The target is pre-mRNA-splicing factor 38 from Lotharella, possibly a single domain of it.

Target sequence: MKVRLIFNFNKTQVSIIKKSQFWMVHCIDIKLSGLIDIAKKINEVGGFMSNNKDPCNFLCIFLRFVELSPSIDIIKGFLLEDRYVALRVLALIYIRLILSKKNILTFYKPFINSEQLVTIKIGKFTVKSLTLKVLIKNLIKKKYFYGFYLPFIKM

Starting minibinder sequence: DDDDDDDDDEFTFNLDPDNPEALIRAFEKFRKKIRRRKKFRKTTKASKKIFKKGMKKLKKAMKKGASLEELMNLVLKAALKIFRAIQRER

Co-folded model of the target and the binder:
Amino acid sequence: MKVRLIFNFNKTQVSIIKKSQFWMVHCIDIKLSGLIDIAKKINEVGGFMSNNKDPCNFLCIFLRFVELSPSIDIIKGFLLEDRYVALRVLALIYIRLILSKKNILTFYKPFINSEQLVTIKIGKFTVKSLTLKVLIKNLIKKKYFYGFYLPFIKM
Amino acid sequence: DDDDDDDDDEFTFNLDPDNPEALIRAFEKFRKKIRRRKKFRKTTKASKKIFKKGMKKLKKAMKKGASLEELMNLVLKAALKIFRAIQRER
Repeated sequence: MKVRLIFNFNKTQVSIIKKSQFWMVHCIDIKLSGLIDIAKKINEVGGFMSNNKDPCNFLCIFLRFVELSPSIDIIKGFLLEDRYVALRVLALIYIRLILSKKNILTFYKPFINSEQLVTIKIGKFTVKSLTLKVLIKNLIKKKYFYGFYLPFIKM
Repeated sequence: DDDDDDDDDEFTFNLDPDNPEALIRAFEKFRKKIRRRKKFRKTTKASKKIFKKGMKKLKKAMKKGASLEELMNLVLKAALKIFRAIQRER
């Protein structure tokens, strides 16, 4: 459950993320409190940009977040945070990775109709704005978070 | 891609112009699409100001001979500011 989440990711994708400038400058030895601080400052979420070789900053933060294995209480706190949508999205993705489908849906339920807007960087010159409702639907239905492969949901 | 985006839950802005004049039209089209969408209209005053500033910077950079990539970065920066303004409206 702990370190094994990393082993479930695509190893090539993890290597690409860890070679990025943002990872090396900002993420590589950061502790949880510092990671939260930089996550509060980002205004776009996303995965790999359109060539699948360019991780956005959010994806780097997310990978480090998984490495730090935050407690469920920290995740619950992130879900309640309206001001920093990136923290909420980090929590939603992390919940998808660690919990069974029934428990995932329980945590997602308050947000399944949320009109909160999320800005996603899809490519160098392509950006998307979508509601949290749509983001959550995609997290449940899809095996990818903007090019980043997600392990399938535990039953 | 060639149809209108009238889904209130999702909006995509993609820059792929052939030349600076097409970039002006793409940015103007972006502004029109934002104004049509119910969820995106609430910051009309702030988004209008950001758009006007962005267009002014774009035209000034064009006169100075900036590259197409530099011009695209200016438009993208303005579009992200507009999205951020809308996001603050919840």

Every structure and binding effect described here is computed rather than measured.

## Trial 1: Positions 9, 10 and 76

Relative to the template (the best design so far, here the starting binder), Asp9Asn, Glu10Ile and Leu76Phe make the predicted interaction weaker. Binder Asp9 forms hydrogen bonds with target Thr131 and a salt bridge with Lys133, whereas neutral Asn9 only grazes the surface. Ile10 touches target Lys128 but cannot keep the glutamate's salt bridge to it. Phe76 spreads over target residues Lys124 to Val127, apparently without offsetting the polar losses. The template stays.

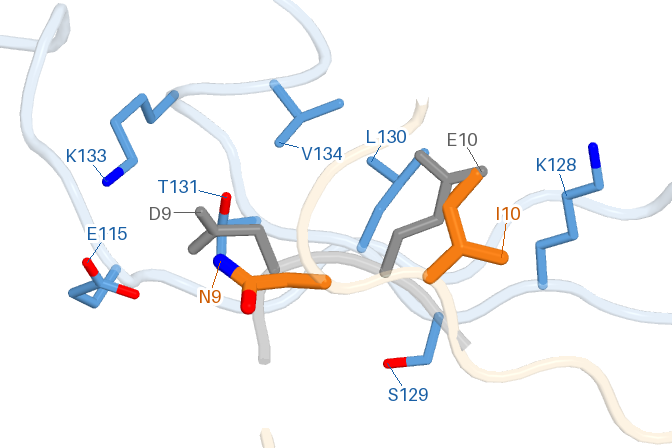
Asp9Asn and Glu10Ile near target Lys128, Thr131 and Lys133, with old side chains gray, new ones orange and target residues blue. These views use one predicted model apiece and draw its polar contacts as dashes; the text follows the consensus of the predictions, so the two can differ.

## Trial 2: Positions 11, 12 and 40

For the Phe11Leu, Thr12Trp and Phe40Ala variant, predicted affinity declines sharply. No reliable complex emerges. In the template, binder Phe11 pairs its backbone with target Ser129, Thr12 hardly meets the target, and Phe40 rests against target Leu117 and Ser129. Losing two aromatic rings or adding a bulky one to the binder's strand could each be responsible.

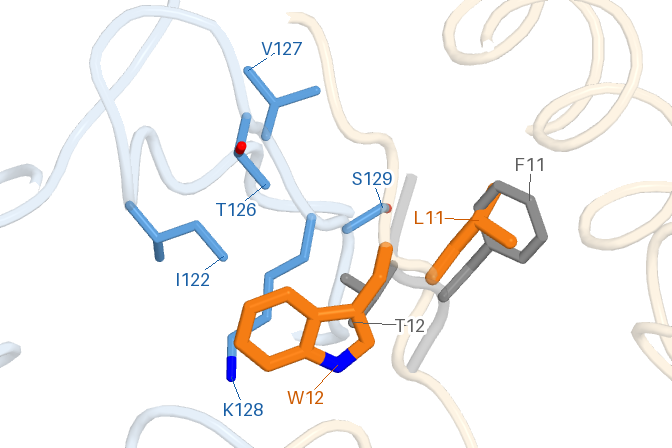
Thr12Trp and Phe11Leu beside target Thr126, Val127, Lys128 and Ser129.

## Trial 3: Positions 13, 76 and 84

The variant carrying Phe13Ala, Leu76Phe and Arg84Gln is modelled as a severely compromised binder. Its placement is uncertain. Binder Phe13 and Leu76 normally converge on target Val127, while Arg84 touches target Asn43. Since Phe76 still allows docking in trial 1, removal of the Phe13 ring is a plausible cause, though it is not isolated.

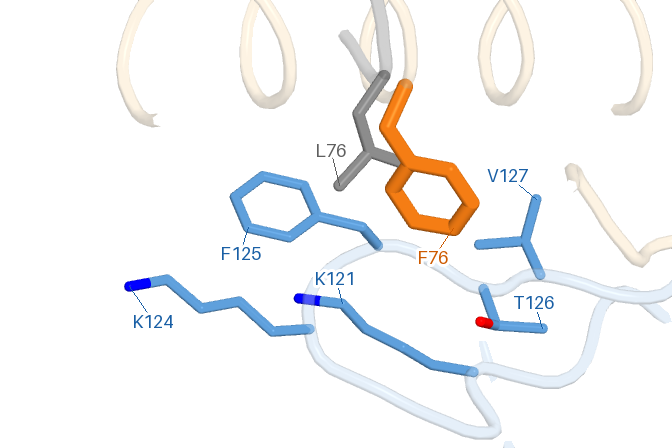
Leu76Phe near target Lys124, Phe125 and Val127, with the variant laid onto the template's pose.

## Trial 4: Positions 72, 76 and 80

For Met72Leu, Leu76Ala and Leu80Ile, the computed verdict is strongly unfavorable. The binder finds no dependable position. The original residues line one face of its third helix, with Met72 and Leu76 covering target Phe125, and Leu76 and Leu80 meeting Val127. Shortening and reshaping them together probably spoils a close hydrophobic fit.

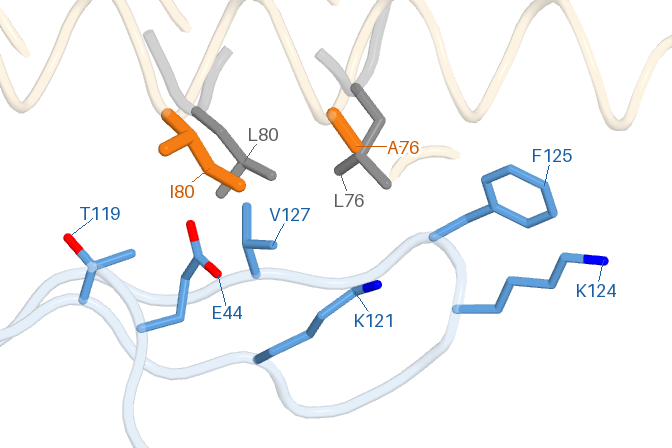
Leu76Ala and Leu80Ile near target Glu44, Phe125 and Val127, superimposed on the template's pose.

## Trial 5: Positions 9, 11 and 69

Asp9Glu, Phe11Tyr and Glu69Gln weaken the predicted interaction relative to the template. Binder Glu9 keeps the charge of aspartate but makes no lasting contact, suggesting that side-chain length matters beside target Thr131 and Lys133. Tyr11 preserves the backbone bond to target Ser129, while neutral Gln69 gives up the salt bridge to target Lys124. Either polar loss could account for the decline.

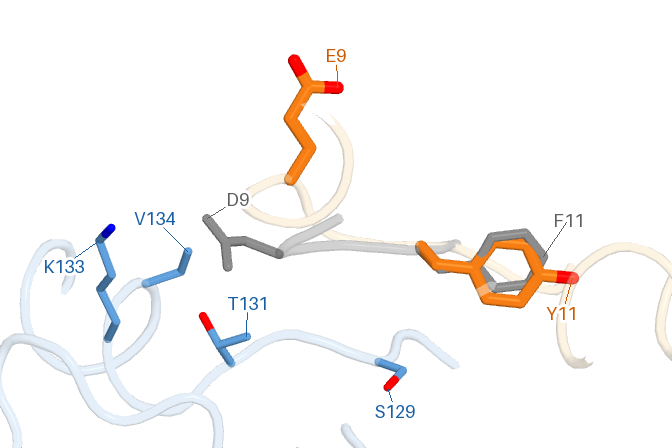
Asp9Glu and Phe11Tyr with target Ser129, Thr131, Lys133 and Val134.

## Trial 6: Position 90

With Arg90Gln, predicted affinity improves. At the binder's C-terminus, Arg90 only brushes target Glu115. Gln90 instead hydrogen-bonds to the backbone of target Glu115 and Leu117 and lies against Gln116 and Leu117. An amide can both donate and accept hydrogen bonds, which likely suits this exposed backbone.

Elsewhere, binder Arg84 gains a hydrogen bond to target Asn43, Phe40 loses contact with target Ser129, and Asp9 comes near the like charge of target Glu115. This variant becomes the template.

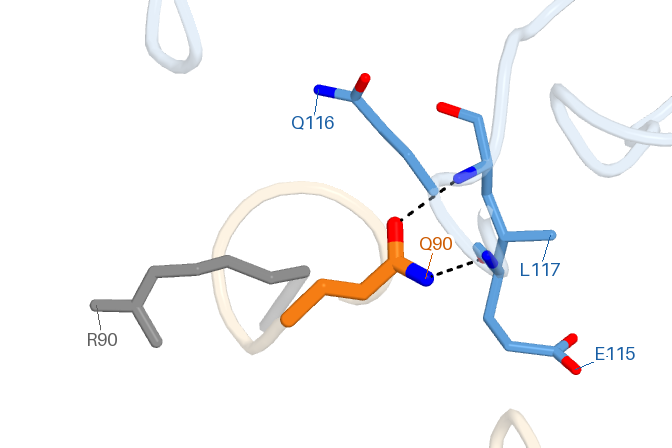
Arg90Gln beside target Glu115, Gln116 and Leu117.

## Trial 7: Positions 9, 11 and 87

The Asp9Gly, Phe11Asn and Gln87Arg variant behaves in the model as a much poorer binder. No convincing arrangement is found. Glycine removes the binder carboxylate that pairs with target Lys133, and asparagine replaces a hydrophobic strand residue with a polar one. Binder Gln87 only skims target Val85, Leu117 and Thr119 in this template, and the effect of replacing it cannot be separated from the rest.

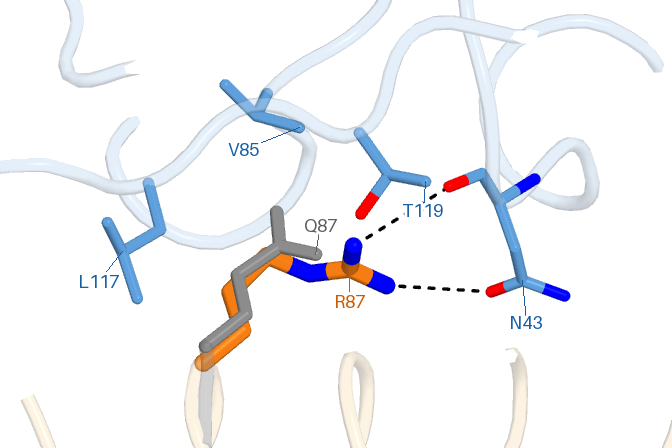
Gln87Arg among target Asn43, Val85, Leu117 and Thr119.

## Trial 8: Position 11

For Phe11Asn alone, the predicted verdict is strongly unfavorable. The complex is again unresolved, so this mutation would suffice to explain trial 7. Binder Phe11 engages target Ser129 through its backbone, which asparagine could also do, so the contacts do not explain the loss. The ring may hold the strand in shape, a role poorly suited to a small polar residue.

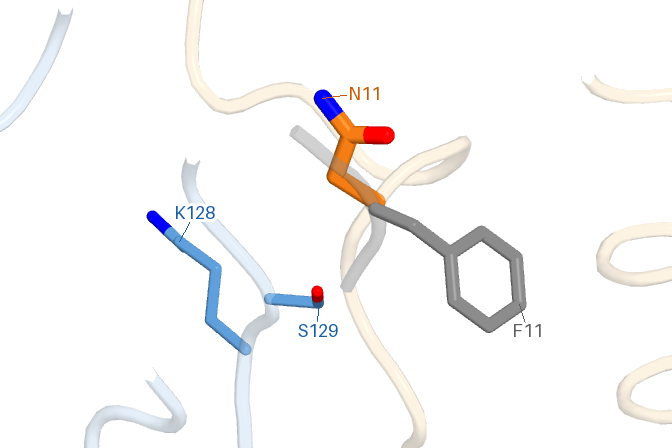
Phe11Asn next to target Lys128 and Ser129.

## Trial 9: Position 76

Relative to the template, Leu76Val makes the predicted interaction neither appreciably stronger nor weaker. The shorter binder side chain still meets target Phe125 but no longer reaches Val127. Binder Asn73 also leaves Phe125, while Gln87 gains a hydrogen bond to the backbone of target Thr119. Position 76 seems to tolerate modest trimming, but the template keeps leucine.

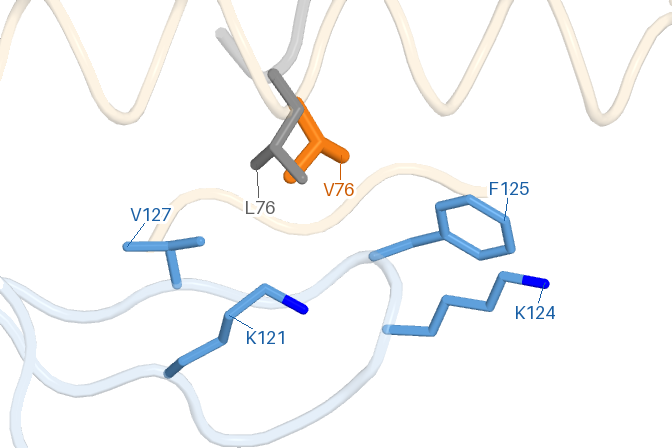
Leu76Val near target Lys124, Phe125 and Val127.

## Trial 10: Positions 9, 12 and 39

For Asp9Phe, Thr12Tyr and Lys39Arg, computed affinity falls steeply. The binding mode is left undefined. Phenylalanine cannot reproduce the salt bridge between binder Asp9 and target Lys133, and tyrosine adds bulk at the lightly engaged position 12. Arginine could in principle keep the bridge from binder Lys39 to target Glu115, making the aromatic substitutions the likelier suspects.

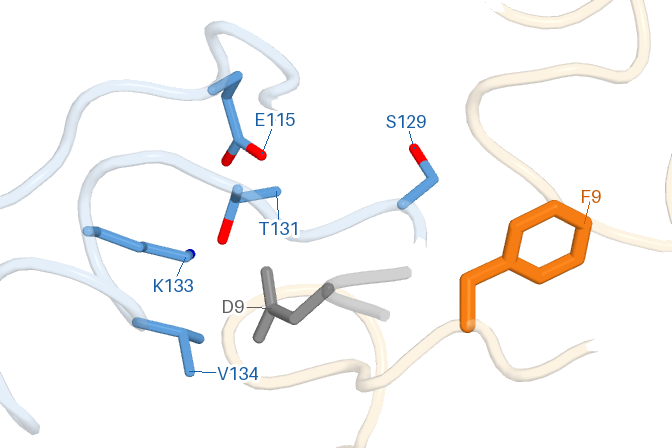
Asp9Phe near target Thr131, Lys133 and Val134, with the variant placed on the template's pose.

## Trial 11: Position 13

Variant Phe13Val is predicted to be a greatly compromised binder. Val13 retains both the backbone bond and the side-chain contact with target Val127, but its neighbors shift. Binder Asp9 loses a hydrogen bond to target Thr131, Lys39 leaves that same residue, and Asn14 loses its close fit against target Thr126, although Phe11 gains contact with target Ser129. The large ring at 13 appears to seat the whole strand, consistent with trial 3.

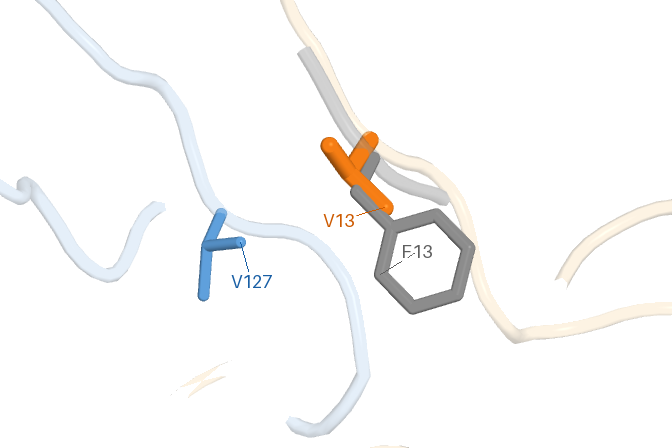
Phe13Val against target Val127.

## Trial 12: Positions 69, 80 and 83

Looking at Glu69Lys, Leu80Met and Phe83Tyr, the modelled verdict is heavily unfavorable. No trustworthy docking results. Binder Lys69 would face target Lys124 with a like charge, replacing a salt bridge. Met80 alters the side chain that meets target Glu44 and Val127, and Tyr83 adds a hydroxyl where phenylalanine lies against target Thr119, Val127 and Ser129. Any of these could contribute.

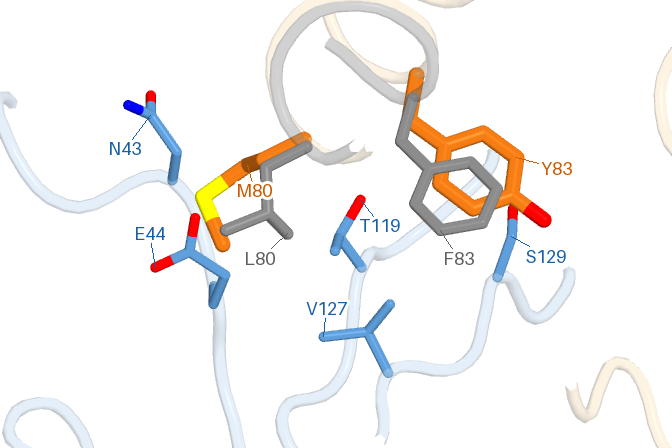
Phe83Tyr and Leu80Met near target Glu44, Thr119, Val127 and Ser129, overlaid on the template's pose.

## Trial 13: Position 83

Phe83Trp makes the predicted interaction far weaker than the template's. The binder can no longer be placed with confidence. Its Phe83 already sits against target Thr119, Val127 and Ser129, and these strand residues probably leave too little room for the larger indole ring.

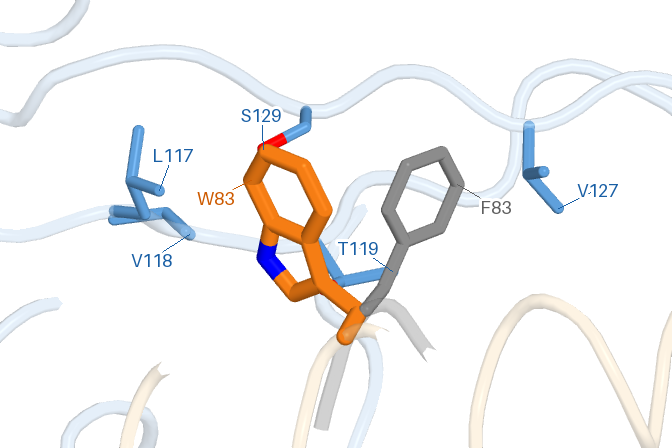
Phe83Trp near target Leu117, Thr119, Val127 and Ser129, shown in the template's pose.

## Trial 14: Positions 14, 83 and 87

For the Asn14Lys, Phe83Leu and Gln87Arg variant, predicted affinity improves. Binder Lys14 keeps contact with target Thr126 but drops asparagine's hydrogen bond, and Leu83 only grazes the residues that phenylalanine covered. Arg87 reaches further than glutamine, hydrogen-bonding to target Asn43 and lying against Val85.

Binder Phe11 and Leu15 also settle against target Ser129 and Phe125, respectively. Lost are the salt bridge from binder Glu10 to target Lys128, the Leu76 contact with target Val127, and the Arg84 hydrogen bond to target Asn43. Less bulk at 83 may let helix and strand reseat, but no single mutation can be credited. All three enter the template.

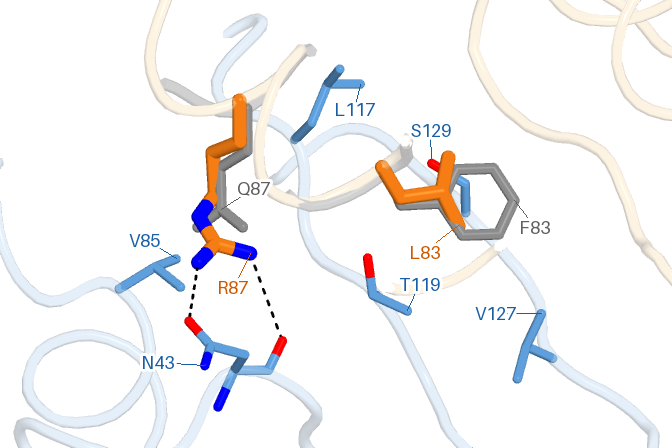
Gln87Arg and Phe83Leu with target Asn43, Val85, Thr119, Val127 and Ser129.

## Trial 15: Position 83

The Leu83Phe reversion is modelled as a severely impaired binder. It has no well-defined position on the target, even though Leu83 makes only slight contact with target Thr119, Val127 and Ser129. Phenylalanine is accommodated in the earlier templates, so its effect evidently depends on the binder's Lys14 or Arg87. One possibility is that the ring crowds Arg87, a helical turn away.

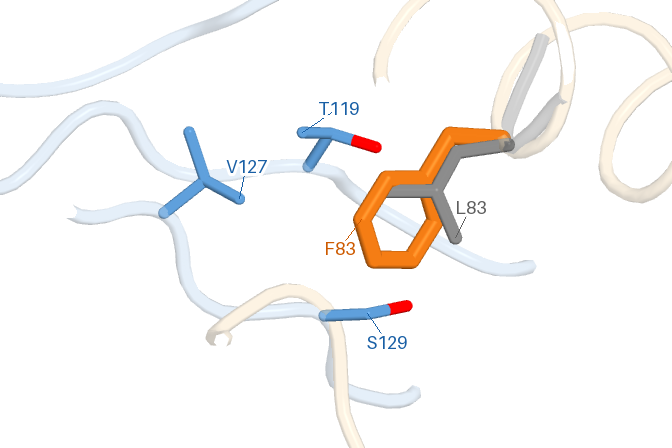
Leu83Phe near target Thr119, Val127 and Ser129, laid onto the template's pose.

## Trial 16: Positions 9, 11 and 83

For Asp9Gly, Phe11Asn and Leu83Phe, the predicted verdict is strongly unfavorable. No credible complex forms. The binder loses the carboxylate facing target Lys133 and the ring now resting on target Ser129, while regaining bulk at 83. Phe11Asn and Leu83Phe are each damaging alone, so little can be concluded about glycine. The template stays.

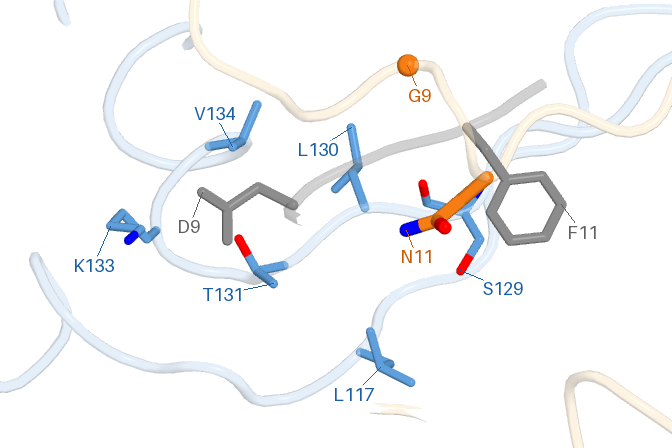
Asp9Gly and Phe11Asn near target Ser129, Thr131 and Lys133, superimposed on the template's pose.

## What the target asks of a binder

The best design is that of trial 14, carrying Asn14Lys, Phe83Leu, Gln87Arg and Arg90Gln. Its interface is confidently modelled, and it is predicted to bind better than the starting design.

Final sequence: DDDDDDDDDEFTFKLDPDNPEALIRAFEKFRKKIRRRKKFRKTTKASKKIFKKGMKKLKKAMKKGASLEELMNLVLKAALKILRAIRREQ

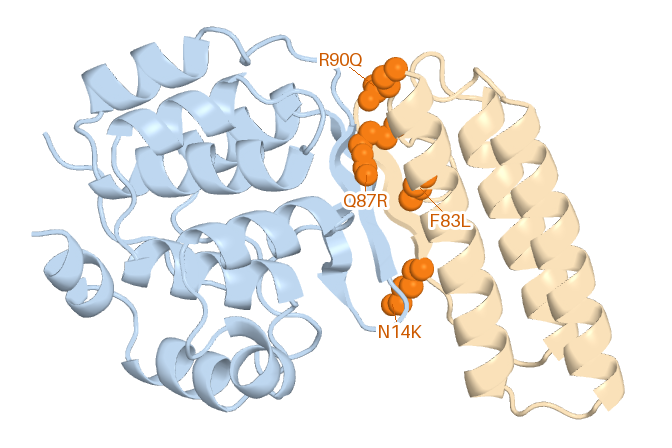
The final complex, with the target pale blue, the binder pale orange and side chains that differ from the start as orange spheres.

The predictions favor a binder that pairs with the target's strand, using the backbone at positions 9, 11, 13 and 15 to meet target Thr131, Ser129, Val127 and Phe125. They favor phenylalanine at binder positions 11 and 13, and a short acidic side chain at 9 facing target Lys133. Binder Lys39 and Glu69 supply complementary charges for target Glu115 and Lys124, although their individual worth is untested.

Along the binder's helix, the preference is for hydrophobic residues at 72, 76 and 80 over target Phe125 and Val127, with either leucine or valine at 76. Further along, the favored combination is Leu83 with Arg87 reaching target Asn43 and Val85, accompanied by Lys14 on the strand. A terminal Gln90 suits the backbone of target Glu115 and Leu117.

The predictions argue against asparagine at 11, valine at 13, tryptophan at 83, and phenylalanine at 83 once Lys14 and Arg87 are present. Replacing Asp9, putting an aromatic residue at 12 and removing the negative charge at 69 are also disfavored, though only on the evidence of combined mutations.